A methionine lies at the center of this site on the osmotically inducible protein OsmC from Lactobacillales, on a helical surface it shares with arginines, lysines and a tyrosine.

Target sequence: MTLHLNMATLGPEAVNDQGNNWPLNKETGFSPLNTFILAVAGCSAGVYRNILDNSKIDYIFHDVAIDYERSDENARPITAITITMYVSVAEENQGRAERATKMIHKYCPVVQSIDPNIQVTEKVVFQ

Starting minibinder, 65 residues: SAERRRARRLIRRIRRLIRRFERNGQYQDAATTRSLLRDGMNDPDSDPEFYELLADHTQGLLEKQ

The predicted pose of the binder on its target:
Amino acid sequence: MTLHLNMATLGPEAVNDQGNNWPLNKETGFSPLNTFILAVAGCSAGVYRNILDNSKIDYIFHDVAIDYERSDENARPITAITITMYVSVAEENQGRAERATKMIHKYCPVVQSIDPNIQVTEKVVFQ
Amino acid sequence: SAERRRARRLIRRIRRLIRRFERNGQYQDAATTRSLLRDGMNDPDSDPEFYELLADHTQGLLEKQ
């Protein structure tokens, strides 16, 4: 499978299968760094949802917040990513939903594909 | 105890599900499941809920074949 980027005036852009622009620049979309962060979080959240679905835990998924840290060396690579999933789950299921976060990283191909020295933390907050 | 008996039953179920992955030639899925099972068994604070989550998720992955 081959993906393509167009080199537009403000930077690289991809066009999805529906013809919509996906800019990889901060002026018209997300920078390459933030695009990478969003991909990590999107993968983790999708895995988490699948775990809850397969475990028959009813939920409402509200939001995913992503925080990251960067080195002060070289090109300032990412050193840590924290992914916080905001969900509503009945109190009797919250213990199980909390434990489910420990399974995410091994099922997430994006997390498994990045430098293992990047510290990735998945956690949940119940609303 | 009842809790330890439940955990042992769930671990046996997970091992059977891993063998189903292997019979299907899904060796990466088997390895991932085995790795998470090991994490649970090495964690002194683990309880049957972790094993149930793993078993249920593994069953779900097999059913999407």

Binder helix 2 lies against target M103, K106 and Y107, while helix 3 runs from target R96 and R99 past M103 to I51 and N54. All structures and binding effects here are computed estimates, untested by experiment. Each trial mutates the incumbent, the best design so far.

In helix 2, L36 touches target M103, K106 and Y107. In helix 3, E49 pairs with target R96 and T58 grazes Y107. Which word describes the predicted binding consequence of L36Y/E49D/T58E?

Result: Decline. Y36 hydrogen-bonds to the target backbone and E58 to target Y107, but D49 lacks the salt bridge. The new bonds may not repay the cost of displacing water, though no mutation is isolated.

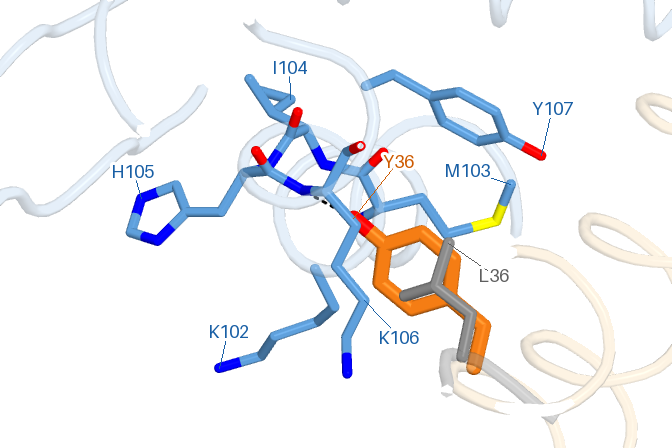
L36Y beside target K102 to Y107, with the old side chain gray, the new one orange and target residues blue. Each close-up shows one of several predicted models, with close polar atoms joined by dashes; some don't hold up in repeat predictions, and the text doesn't count them.

In helix 3, E52 has no steady contact, while H57 touches target N50, I51, M103 and Y107 and hydrogen-bonds to N54. Does E52Q/H57F leave predicted binding intact?

Result: Yes, and improves it, so both mutations are kept. Q52 meets target R96, and F57 rests on I51, N54, M103 and Y107. Phenylalanine plausibly suits this largely nonpolar patch, but either mutation could be responsible.

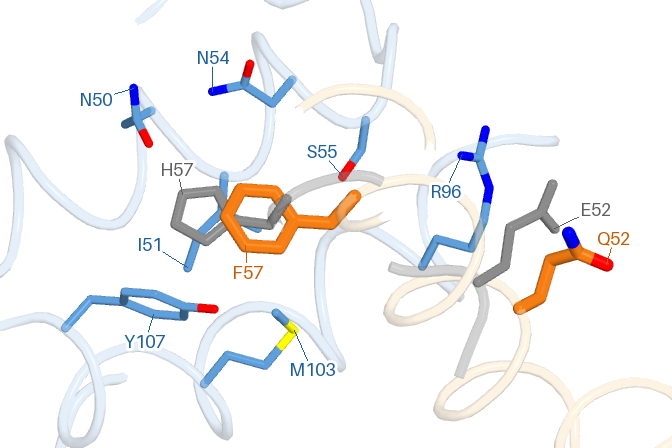
E52Q/H57F with target I51, N54, R96, M103 and Y107.

Q52 rests on target R96, and K64, near the binder's end, hydrogen-bonds to target N54. Is the binder expected to bind better with Q52M/K64E?

Result: No, worse. M52 still meets R96, but E64 only brushes N54, so the lost hydrogen bond may matter.

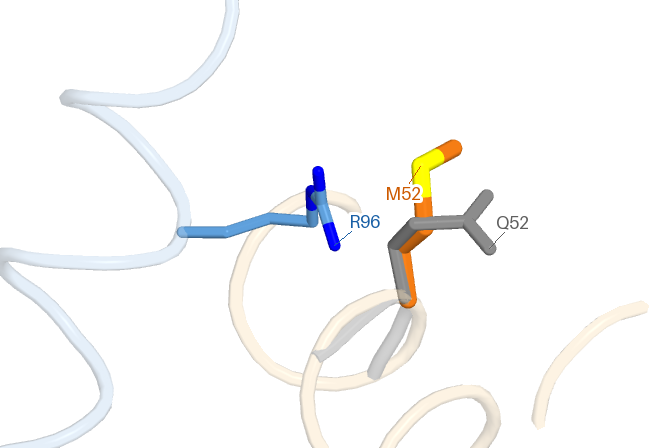
Q52M beside target R96.

Early in helix 3, E49 lies against target R99. Tighter or looser predicted binding after E49S?

Result: Looser. Serine scarcely reaches target G95, R96 and R99, and is probably too short to pack there.

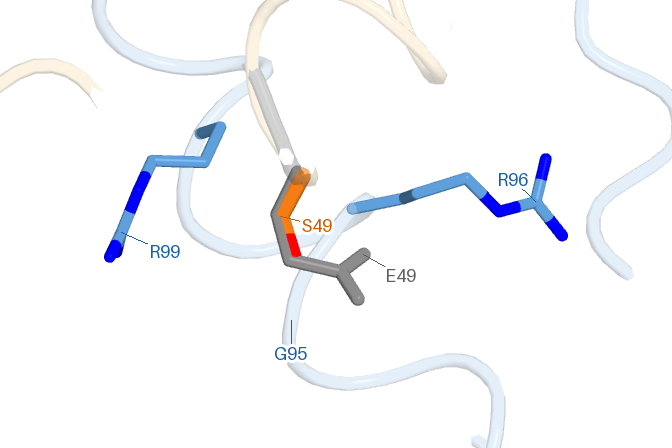
E49S with target G95, R96 and R99.

S35 hydrogen-bonds to target K106, while binder L36 and F57 both touch target M103 and Y107. What is predicted for binding with S35A/L36F/F57H?

Result: Decline, and a large one. A35 loses the hydrogen bond, F36 adds target H105, and H57 regains its original contacts. Returning a polar ring to the nonpolar patch may contribute.

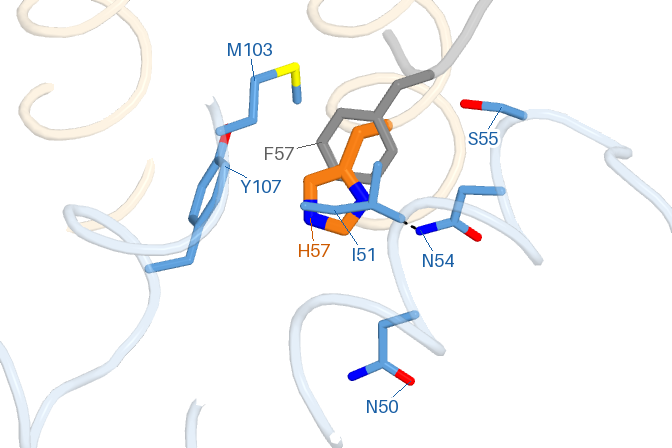
F57H with target N50, I51, N54, M103 and Y107.

F57 sits against target I51, N54, M103 and Y107. Does F57Y leave modeled binding intact?

Result: No, it impairs binding. Tyrosine keeps the same neighbors, so perhaps its hydroxyl sheds water without finding a partner.

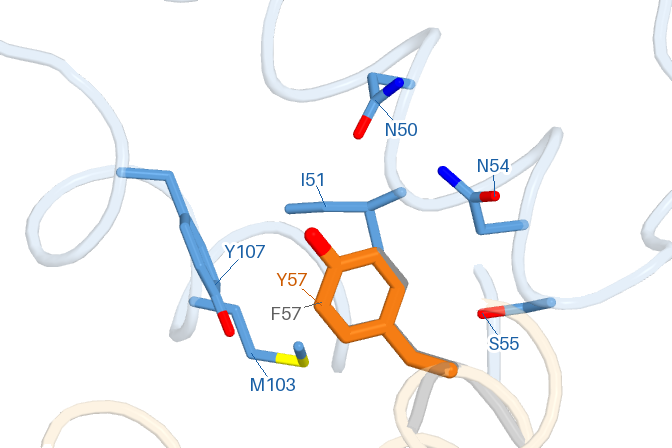
F57Y with target I51, N54, M103 and Y107.

Loop residue D47 pairs with target R99. In helix 3, L53 touches target R96, R99, A100 and M103, and E63 pairs with target K56. Is better binding predicted with D47L/L53K/E63H?

Result: No, far worse. The binder cannot be placed reliably, so its contacts are unknown. Removing acids and adding lysine opposite a basic surface is a likely cause.

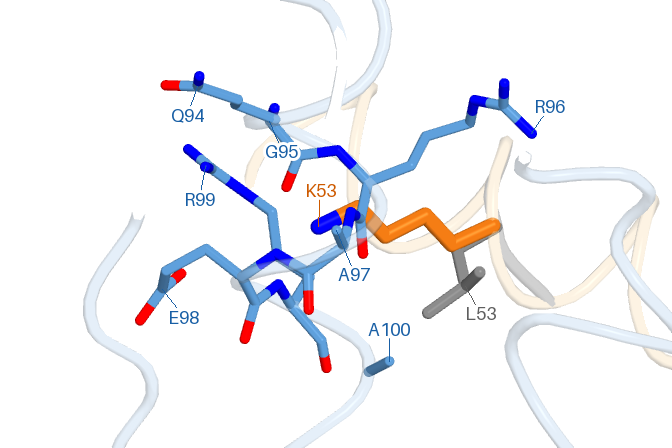
L53K, overlaid on the earlier pose, with target R96, R99 and A100.

L53 covers target A100, D56 touches target S55 and pairs with R96, and F57 covers target I51 and M103. Tighter or looser modeled binding after L53W/D56A/F57V?

Result: Much looser, with no dependable bound arrangement. Tryptophan may crowd the site while the other mutations remove a salt bridge and an aromatic ring.

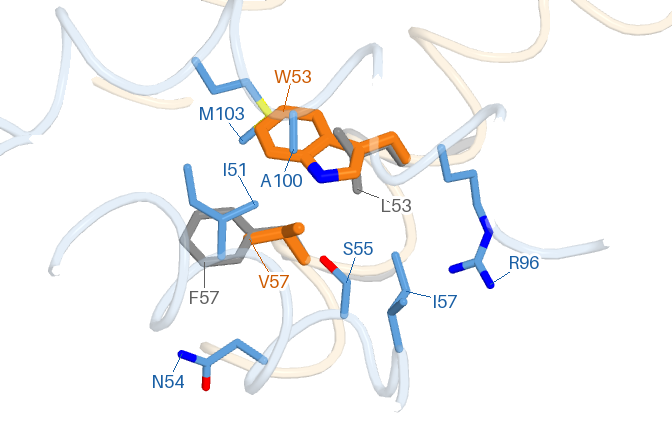
L53W/F57V, overlaid on the earlier pose, with target I51, R96, A100 and M103.

F50, in helix 3, leans on target R99. What verdict sums up predicted binding after F50W?

Result: Decline. Tryptophan also reaches target K102 and M103, while binder L54 loses M103. The larger ring may disturb neighboring packing.

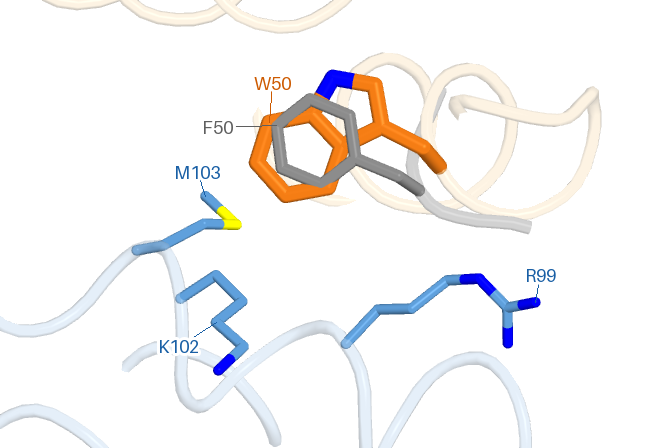
F50W with target R99, K102 and M103.

D47 forms a salt bridge with target R99, and binder L53 and L54 both touch target M103. Is D47N/L53K/L54Q expected to leave binding intact?

Result: No, it impairs binding severely, and no trustworthy pose emerges. As with D47L/L53K/E63H, an acid is lost and lysine faces arginines, suggesting a charge mismatch without isolating a culprit.

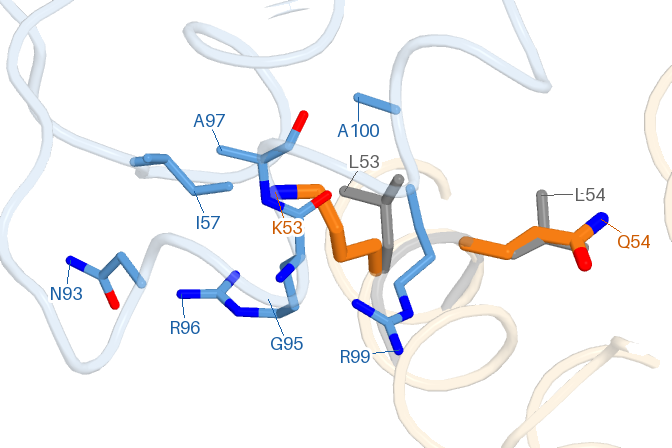
L53K/L54Q, overlaid on the earlier pose, with target R96, R99 and A100.

D39, in helix 2, pairs with target K106, while E49 and L54 touch target R99 and M103, respectively. Does modeled binding get better with D39E/E49I/L54T?

Result: No, about the same, so the incumbent stays. E39 keeps the salt bridge and hydrogen-bonds to target H105, I49 spreads over G95, R96 and R99, and T54 only grazes M103. Gains and losses may cancel.

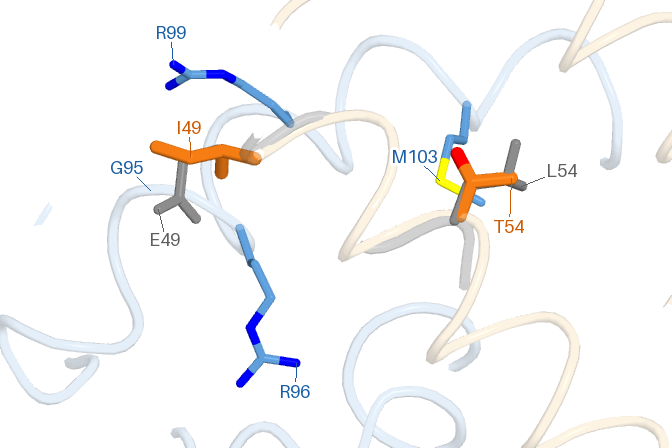
E49I/L54T with target G95, R96, R99 and M103.

The ring of F50 lies along target R99. Is tighter or looser binding expected after F50L?

Result: Looser. Leucine still touches R99, while binder L54 loses target M103. A flat ring may fit against arginine better than a branched chain.

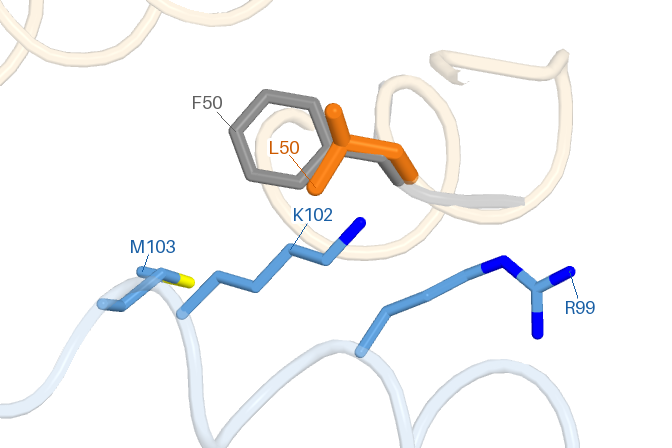
F50L with target R99, K102 and M103.

L53 nestles among target R96, R99, A100 and M103. What is the computed effect of L53V on binding?

Result: Improvement, and V53 is carried forward. It keeps R96, R99 and A100 but gives up M103. A compact side chain may seat more comfortably, although the contacts alone do not explain the gain.

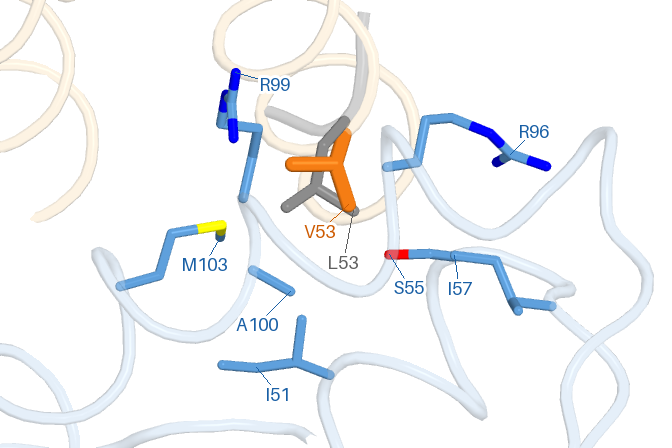
L53V with target R96, R99, A100 and M103.

Late in helix 3, E63 forms a salt bridge with target K56. Does predicted binding survive E63D?

Result: Yes, essentially untouched, and the incumbent stays. The shorter D63 makes no lasting contact, suggesting that this bridge contributes little.

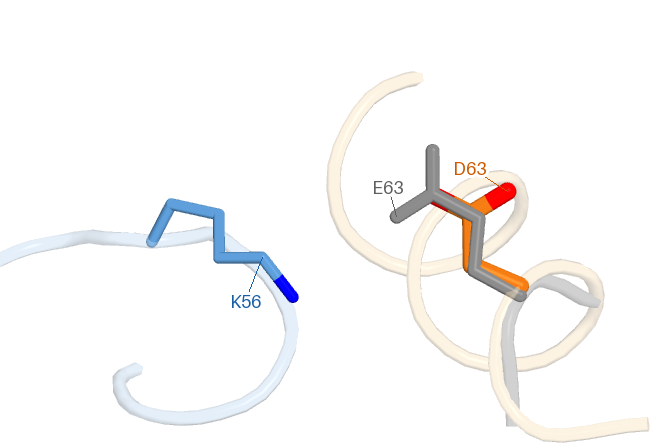
E63D beside target K56.

I11 in helix 1 and P48 in helix 3 lack steady target contacts, while E63 pairs with target K56. Is binding predicted to be better with I11R/P48A/E63D?

Result: Yes, better, and all three are kept. None steadily touches the target, so contacts offer no explanation. Since E63D alone is neutral, I11R or P48A may act indirectly, through the binder's fold.

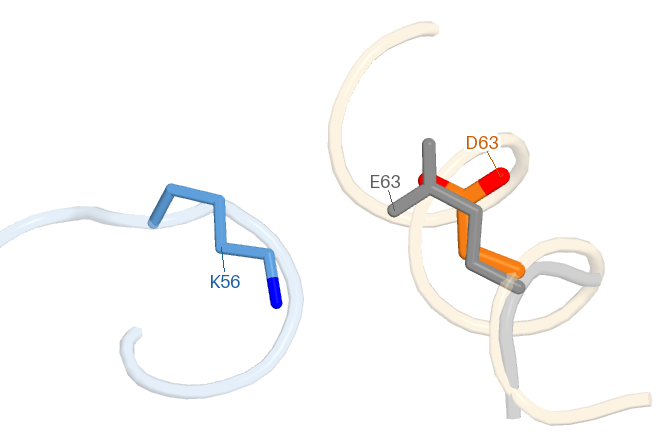
E63D near target K56.

In helix 3, L54 grazes target M103, Q59 has no steady partner, and G60 brushes target N54. Tighter or looser computed binding after L54I/Q59E/G60S?

Result: Looser. I54 packs against M103 and S60 hydrogen-bonds to N54, but binder E49 loses a hydrogen bond to the backbone of target R96. The added contacts may shift the helix unfavorably.

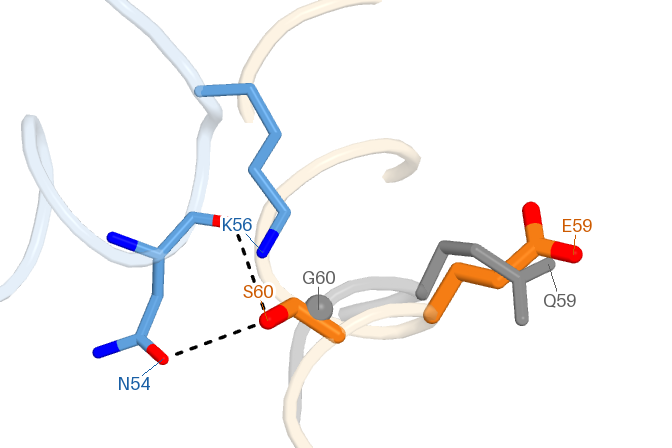
Q59E/G60S with target N54 and K56.

F57 still touches target I51, N54, M103 and Y107. Which word captures the predicted binding effect of F57Y on this incumbent?

Result: None, so F57 stays. This time tyrosine hydrogen-bonds to target N50, which may offset the cost of its hydroxyl.

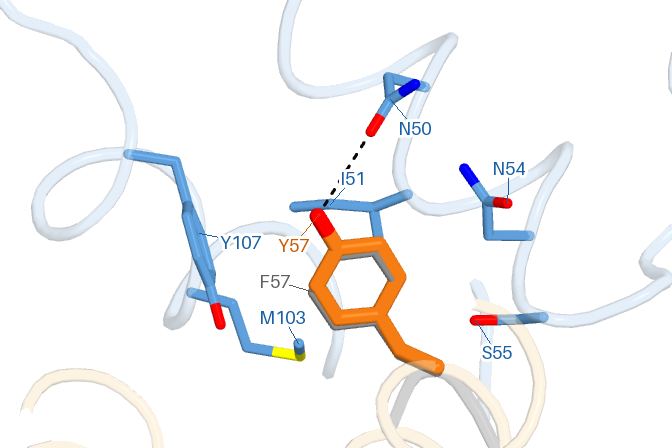
F57Y with target N50, I51, N54, M103 and Y107.

F50 now rests on target R99 and K102. Does F50D preserve modeled binding?

Result: No, it impairs binding greatly. Aspartate forms salt bridges with both, but binder E49 and Q52 lose contacts with target R96, and D56 loses target S55. Charge pairing apparently cannot replace the ring's packing.

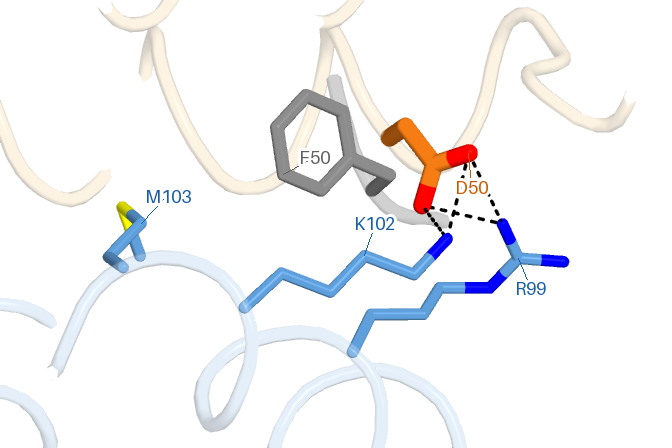
F50D with target R99, K102 and M103.

The best design overall carries I11R/P48A/E52Q/L53V/H57F/E63D. Its modeled interface is confident, and it is predicted to bind far better than the start.

Final sequence: SAERRRARRLRRRIRRLIRRFERNGQYQDAATTRSLLRDGMNDPDSDAEFYQVLADFTQGLLDKQ

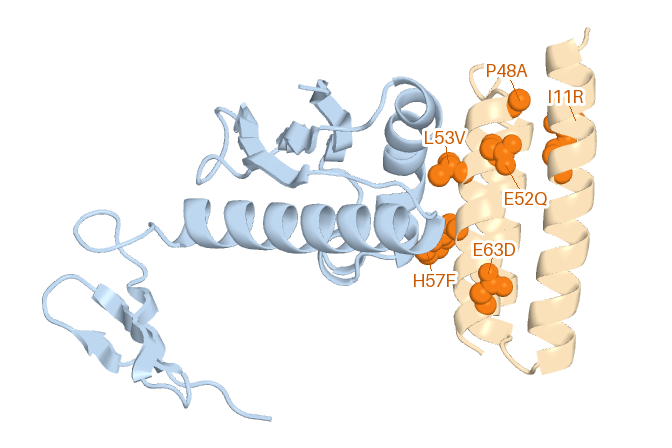
The final complex, with the target pale blue, the binder pale orange and side chains that differ from the start as orange spheres.

The predictions favor a closely fitted nonpolar center. At binder position 53, over target A100, valine beats leucine. At 50, against target R99 and K102, phenylalanine beats tryptophan, leucine and especially aspartate. At 57, phenylalanine suits target I51, M103 and Y107, and tyrosine matches it only in the model where its hydroxyl has a partner. Binder L36 and T32 cover target K106 and Y107.

Around that center, the favored design sets acids against basic residues: binder D39, D47 and D56 pair with target K106, R99 and R96, respectively. Binder S35 and K64 hydrogen-bond to target K106 and N54, and position 49 does better with glutamate than with short serine. The predictions argue against trading the ring at 50 for a charge, against combinations that remove those acids while putting lysine or tryptophan at 53, and against assuming that extra contacts mean tighter binding.